Side-chain changes in a minibinder directed at an MmcQ/YjbR family protein

The site on this bacterial DNA-binding protein of the MmcQ/YjbR family posed a mixed chemical problem. Aromatic and aliphatic side chains lay among charged ones, so a binder had to cover greasy surface without leaving polar groups unpartnered. Every structure and effect reported here came from computation rather than measurement.

Target sequence: MSRKGEQVMEQLLAAALKYPGAHEDHPWGETVVKVKGKIFLFLSLLGRSDGGAFFGCSMKLPHSRGSALMLLPFVHPMAYGLGKSGWVSARFKKGDVPPLPLLLQWLDESYRAVAPKKLVATLSPGARSASTSSRRRPR

Starting binder, 87 residues: MTPEEKLRRFLSRLSPETQRRLAEVAQGEFADDEDFLIFFMAQLSSEEKEELADLLERNFPSIGEARRAIERYFEELRREGKVPAAR

This is the structural model for those sequences.
Amino acid sequence: MSRKGEQVMEQLLAAALKYPGAHEDHPWGETVVKVKGKIFLFLSLLGRSDGGAFFGCSMKLPHSRGSALMLLPFVHPMAYGLGKSGWVSARFKKGDVPPLPLLLQWLDESYRAVAPKKLVATLSPGARSASTSSRRRPR
Amino acid sequence: MTPEEKLRRFLSRLSPETQRRLAEVAQGEFADDEDFLIFFMAQLSSEEKEELADLLERNFPSIGEARRAIERYFEELRREGKVPAAR
């Protein structure tokens, strides 16, 4: 049993719940995190796929989806109109240790894609201007 | 066959337990058709998801149209007493 994989998913869930307006829900045994009634994190713990060999998560990645699908073997498209909107699934086998730093980056992208602009505006106001390079004026 | 008839045939072949779970999702409150489809698909096996996704892609131009056809199917099942009544 992959205890490290469970720990990563628990850490991802905990991070999601710190976002403004985030709410955990367990409809029909699934774990999701919502903001204003919309899902930005879907956890597939101990998977519903037949065979029970996978676990993972789904998130909305309007910016990262294309490169993630191209470069990462654990990323799978969600079919139909969901994929077109940016949704992807990250699937891991029992024993895998999911890449938490990457998933946390995706979580931020997913929240920003789903949440109302007013709530997004309350996140780190300087995130876009976090460039630390000093402005150098010649002469 | 019409797109809706193809969908109804697919849904009718699922196990009674799967249909009961899907009926609960279909009567749920969703502000977003994407959220509806995410939960609906989550009730299916990997093989069932692939089959449904292919069917929807070939036959339904939008998630909203698919959602309405799904809701009609389960509403009929409830009316016929084949799944629990809506809350």
């Amino acid at each position: 049993m992959s205890r490290k994989g469970e720990q990563v998913m628990e850490q991802l869930l905990a991070a999601a719940l710190k976002y403004p307006g985030a709410h955990e829900d367990h409809p029909w045994g699934e774990t999701v995190v919502k903001v204003k009634g919309k899902i930005f994190l879907f956890l597939s713990l101990l998977g519903r796929s037949d065979g029970g060999a996978f676990f993972g998560c789904s998130m909305k990645l309007p910016h990262s989806r294309g490169s993630a699908l191209m470069l990462l073997p654990f990323v799978h498209p969600m079919a139909y109109g969901l994929g077109k909107s940016g949704w992807v699934s990250a699937r891991f086998k029992k024993g895998d240790v999911p890449p938490l730093p990457l998933l946390l980056q995706w979580l931020d992208e997913s929240y920003r894609a789903v949440a109302p602009k007013k709530l997004v505006a309350t996140l780190s106001p300087g995130a876009r201007s976090a460039s630390t390079s000093s402005r150098r004026r010649p002469r | 066959m019409t797109p809706e008839e193809k969908l109804r045939r697919f849904l009718s072949r699922l196990s009674p337990e799967t249909q009961r779970r899907l009926a609960e999702v279909a009567q749920g409150e969703f502000a977003d058709d994407e959220d509806f489809l995410i939960f609906f698909m989550a009730q299916l096996s990997s093989e069932e998801k692939e089959e449904l996704a292919d069917l929807l892609e070939r036959n339904f131009p939008s998630i909203g149209e698919a959602r309405r056809a799904i809701e009609r199917y389960f509403e009929e099942l409830r009316r016929e007493g084949k799944v629990p009544a809506a809350r």

The binder's third helix lay against target I39, F42, Y80, L82 and W87, while its second helix and the following loop met target W28. Each variant carried one change to the incumbent, the best design up to that point, and was compared with it.

In this binder, V25->N reduced predicted binding. Both side chains rested against target W28 from the second helix, but a polar amide probably suited the indole less well than valine's methyl groups.

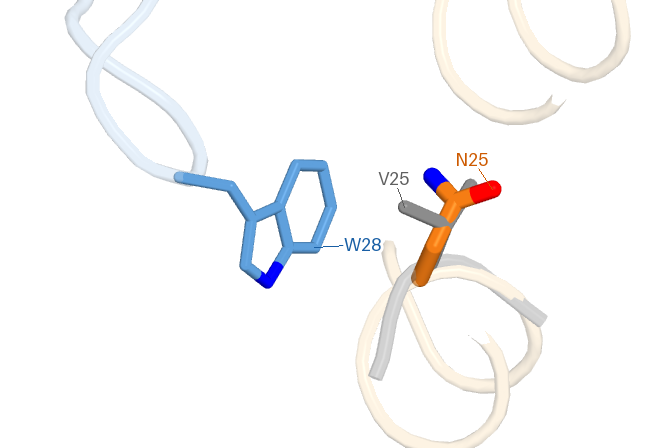
V25->N beside target W28, with the old side chain in gray, the new one in orange and the target in blue. In every panel, a dashed line is a polar contact in that particular model; only those that persist from model to model count as bonds in the text.

For modelled binding, L37->R was very harmful. The leucine, in the third helix, had nestled against target Y80 and L82, and with arginine no reliable complex emerged. A long, charged side chain presumably fitted this hydrophobic patch poorly.

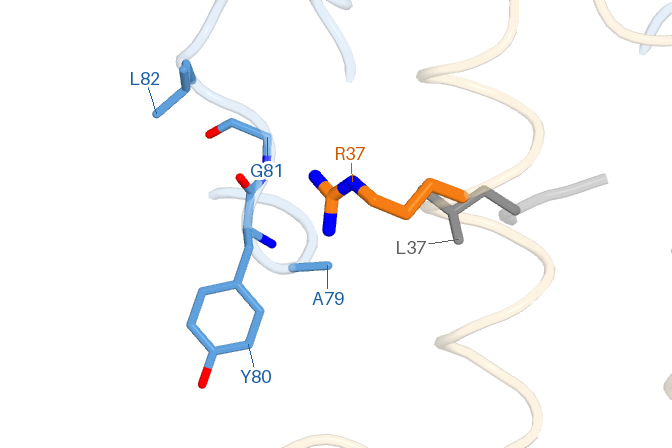
L37->R with target A79, Y80, G81 and L82.

Swapped into the incumbent, E34->A severely impaired predicted binding. This third-helix glutamate had formed a salt bridge with target K60, hydrogen-bonded to S85 and W87, and touched L82. Alanine could supply none of the polar interactions, and the binder's placement became uncertain.

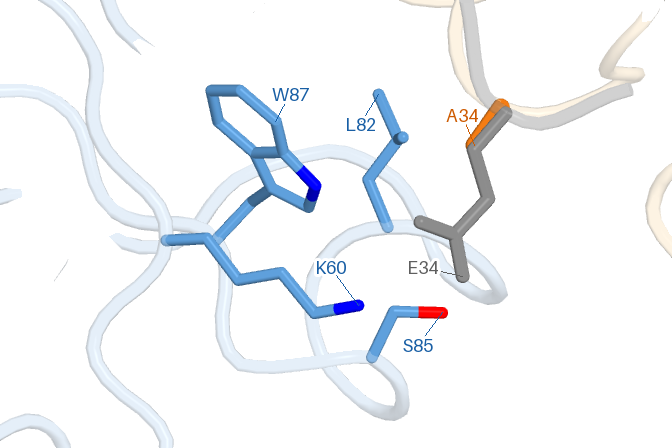
E34->A with target K60, L82, S85 and W87.

With E34->G, the binder was expected to bind far less avidly. Glycine likewise offered nothing to target K60, S85 or W87, and no dependable binding arrangement was found.

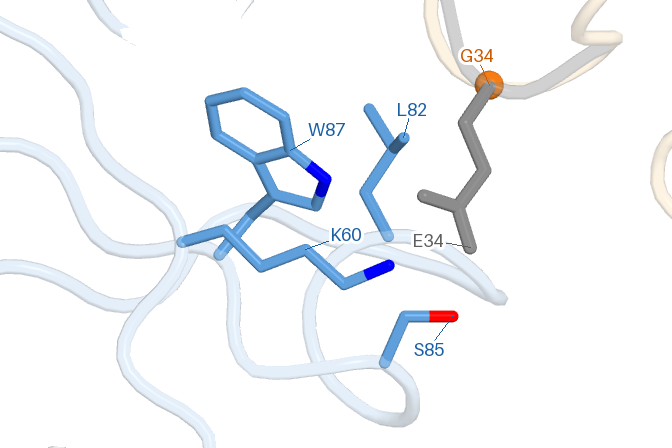
E34->G laid onto the incumbent's pose, with target K60, L82, S85 and W87.

For Q43->K, predicted affinity was higher, and this variant became the incumbent. The third-helix glutamine had only grazed target W28, E30 and R48, whereas lysine formed a salt bridge with E30 and a hydrogen bond to the W28 backbone, plausibly explaining the gain. Binder F39 also reached target E30, and binder R21 no longer lay near the like-charged target R48.

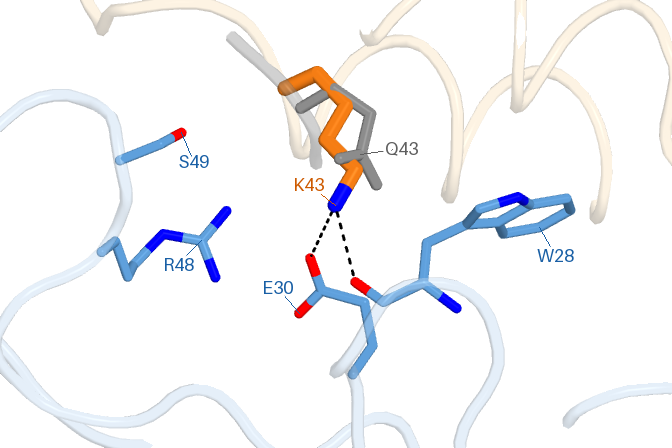
Q43->K with target W28, E30, R48 and S49.

The F30->H variant was computed to be a stronger binder and was carried forward. Both rings lay against target W28 from the loop before the third helix, and binder A31 lost its contact with target G37. These contacts did not explain the improvement.

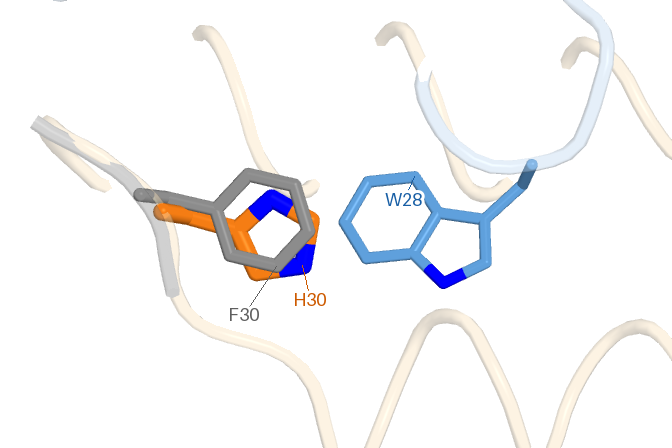
F30->H beside target W28.

The I38->L change left predicted binding about the same and was not kept. In the third helix, leucine retained target F42, L82 and W87 and exchanged I39 for M78. Binder A31 parted from target K38, and binder D35 lost its packing and backbone hydrogen bond with target I39. The pocket apparently accepted either isomer.

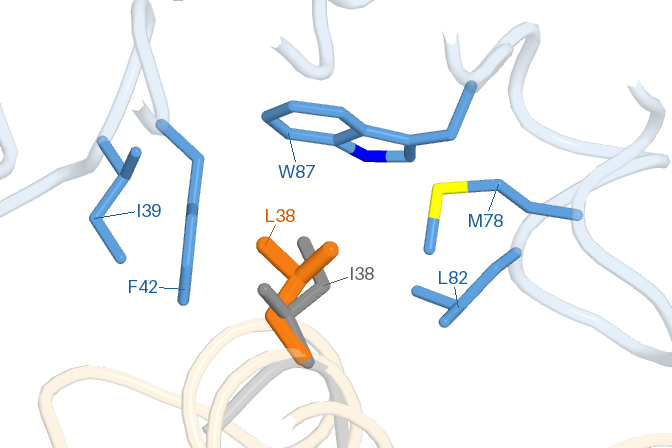
I38->L with target I39, F42, M78, L82 and W87.

For modelled binding, E29->D was inconsequential, and glutamate stayed. Either acid at this loop position merely brushed target W28, so shortening it had little to disturb.

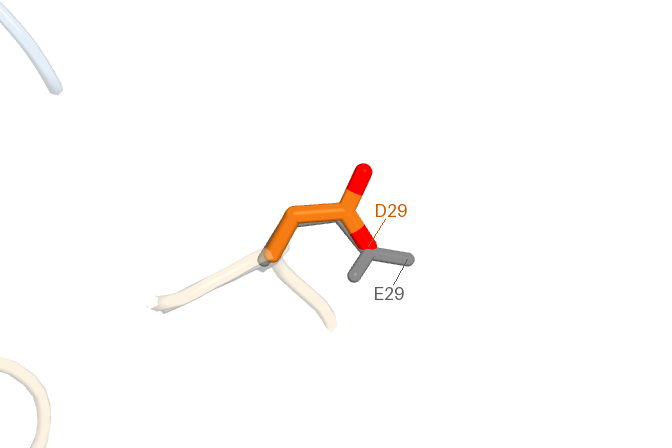
E29->D, with no target residue near enough to be drawn.

Introduced into the incumbent, H30->M greatly impaired predicted binding. Methionine still touched target W28, but binder A31 and D32 lost their contact and salt bridge, respectively, with target K38, and binder A42 left target F42. A flat ring, as in histidine or phenylalanine, may have held the loop better than a flexible chain.

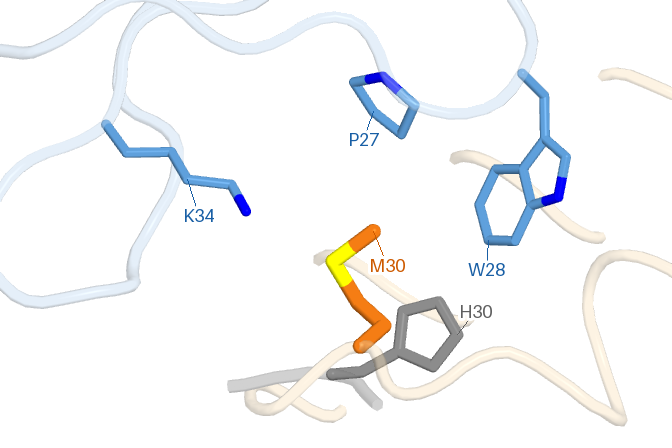
H30->M with target P27, W28 and K34.

With E34->Q, the binder was predicted to bind much less avidly. Glutamine preserved the contact with target L82 and the hydrogen bonds to S85 and W87, but not the salt bridge to K60. The binder's A31 contact with target K38 and D35 hydrogen bond to target I39 also disappeared, but I38->L had tolerated both losses, which pointed to the missing charge as the cause.

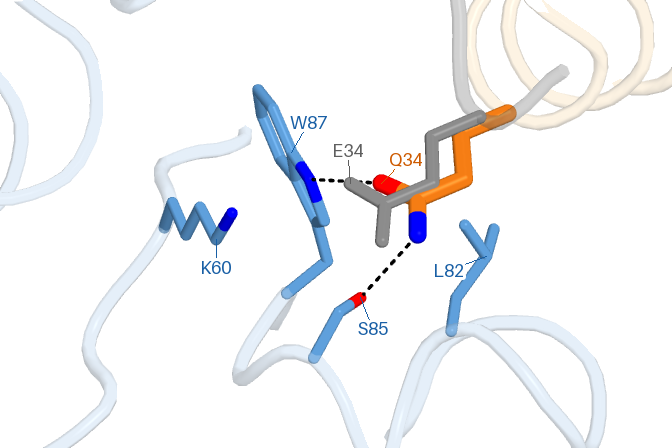
E34->Q with target K60, L82, S85 and W87.

For L37->A, computed affinity was lower. Alanine still touched target L82 but fell short of Y80, and the hydrogen bonds from binder D35 and S62 to target I39 and Y80, respectively, were lost. Together with the arginine result, this suggested a need for nonpolar bulk.

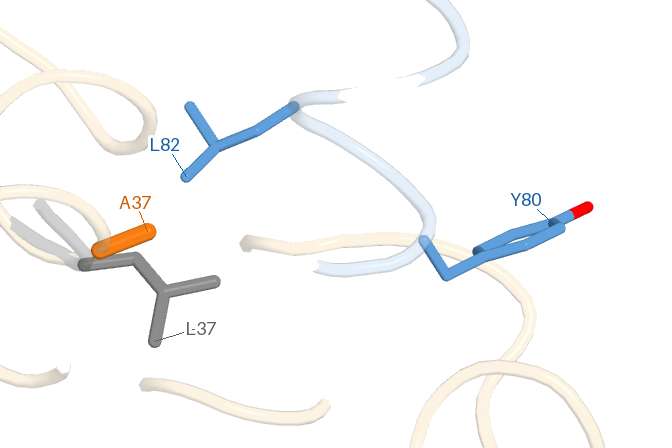
L37->A with target Y80 and L82.

The E24->D variant was modelled as a roughly equivalent binder and was not adopted. This second-helix residue hydrogen-bonded to target W28 through its backbone, which aspartate did equally well.

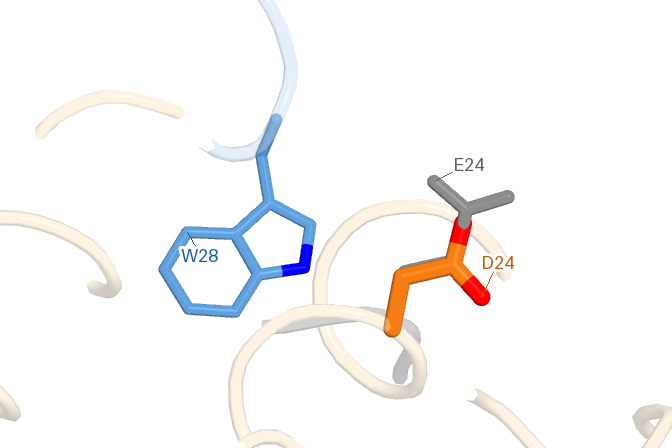
E24->D beside target W28.

In this binder, G28->Q sharply reduced predicted binding. Glutamine leaned on target W28, which the loop glycine had scarcely reached, but target E30 lost both its contact with binder F39 and its salt bridge with binder K43. The added bulk, or the loss of glycine's backbone freedom, may have shifted the two proteins' loops against each other.

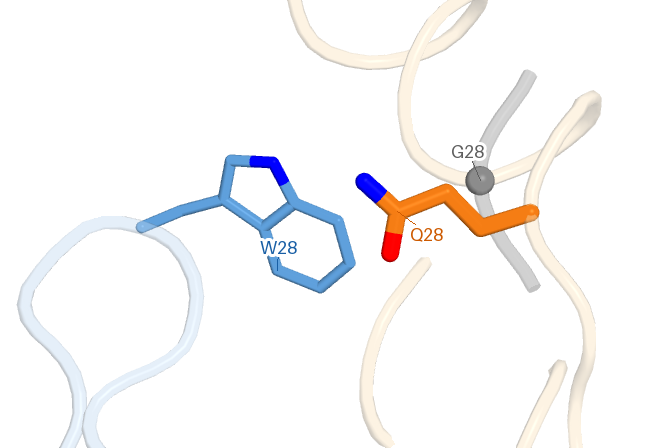
Binder G28->Q beside target W28.

For computed binding, I38->V was harmful. Valine kept target F42, L82 and W87 but lost I39. Leucine had also lost I39 without penalty, so the likelier cause was that the smaller valine underfilled the pocket.

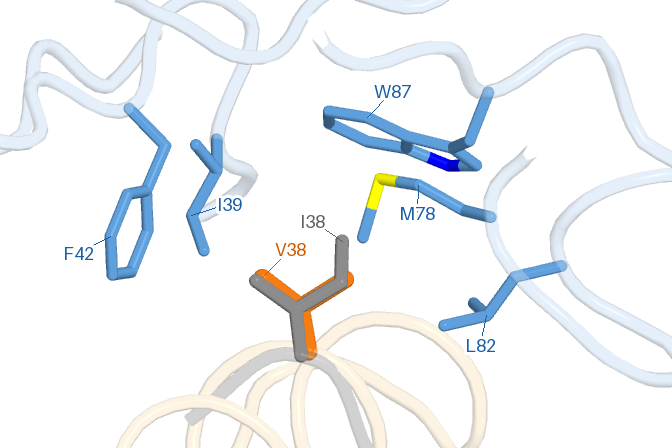
I38->V with target I39, F42, M78, L82 and W87.

Placed in the incumbent, K43->Q impaired predicted binding. The restored glutamine only skimmed target W28 and E30, giving up lysine's packing and backbone hydrogen bond with the former and its salt bridge with the latter. This supported the earlier reading of lysine's contribution.

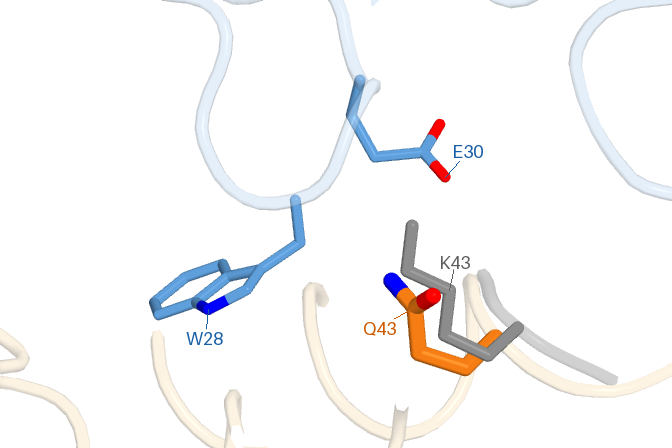
K43->Q with target W28 and E30.

With E34->M, the binder was expected to bind far less avidly, and no trustworthy complex was obtained. Methionine had comparable reach but, like every other replacement here, lacked a negative charge for target K60.

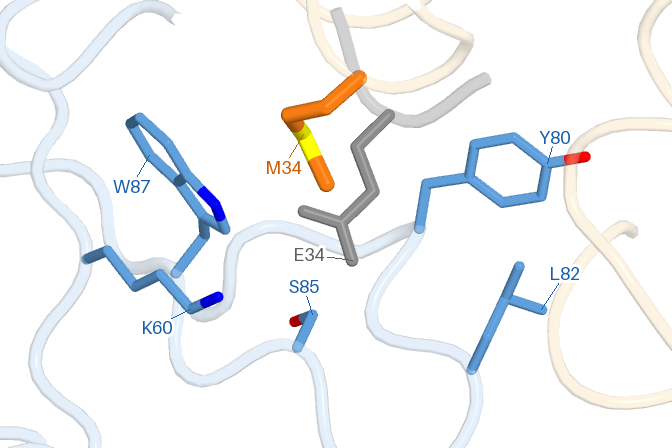
E34->M with target K60, Y80, L82, S85 and W87.

For F39->L, predicted affinity was higher, and the variant became the incumbent. From the third helix, leucine retained target P27, W28, E30 and I39 while giving up V32 and F42. The lost contacts did not explain a gain, although the smaller side chain may have seated more easily.

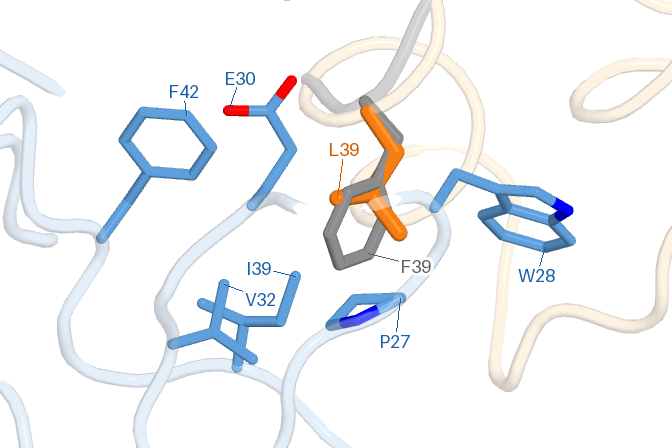
F39->L with target P27, W28, E30, V32, I39 and F42.

The A42->S variant was computed to bind about as well as the incumbent, and alanine was retained. Both small residues sat against target E30 and F42 from the third helix. Binder K43 gained packing against E30, but the serine hydroxyl showed no new hydrogen bond.

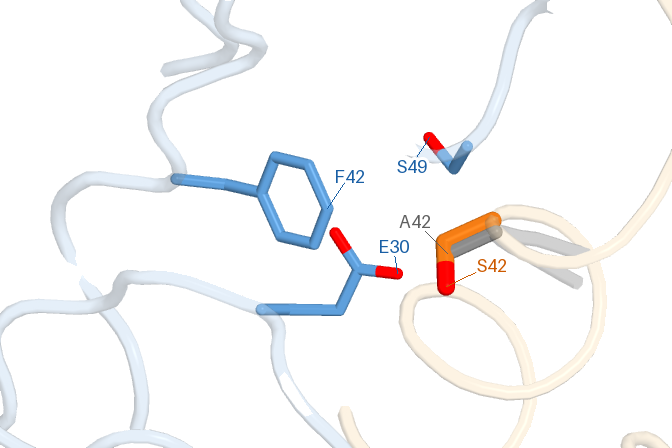
A42->S with target E30, F42 and S49.

The best design overall combined Q43->K, F30->H and F39->L. It was predicted to bind far better than the starting binder, with a confidently modelled interface.

Final binder: MTPEEKLRRFLSRLSPETQRRLAEVAQGEHADDEDFLILFMAKLSSEEKEELADLLERNFPSIGEARRAIERYFEELRREGKVPAAR

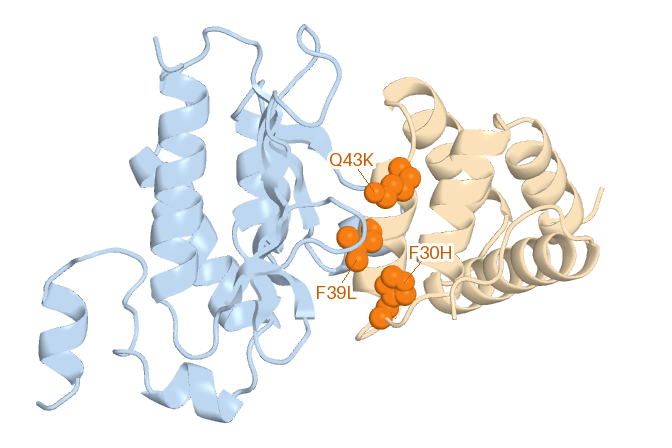
The final complex, with the target in pale blue, the binder in pale orange and the side chains that differ from the start as orange spheres.

The predictions favored an interface carried by the binder's third helix, with a charged residue toward each end: E34 facing target K60, S85 and W87, and K43 facing target E30 and the W28 backbone. Between them, they favored leucine at binder position 37 against target Y80 and L82, isoleucine or leucine at 38 against target F42, L82 and W87, and leucine over phenylalanine at 39. Around target W28, the preferred binder residues were valine at 25, glycine at 28 and a ring at 30, with histidine ahead of phenylalanine. Conservative changes at binder positions 24, 29 and 42 mattered little. The predictions argued against removing the charge at 34 or 43, shrinking 37 or 38, and placing arginine at 37, asparagine at 25, glutamine at 28 or methionine at 30.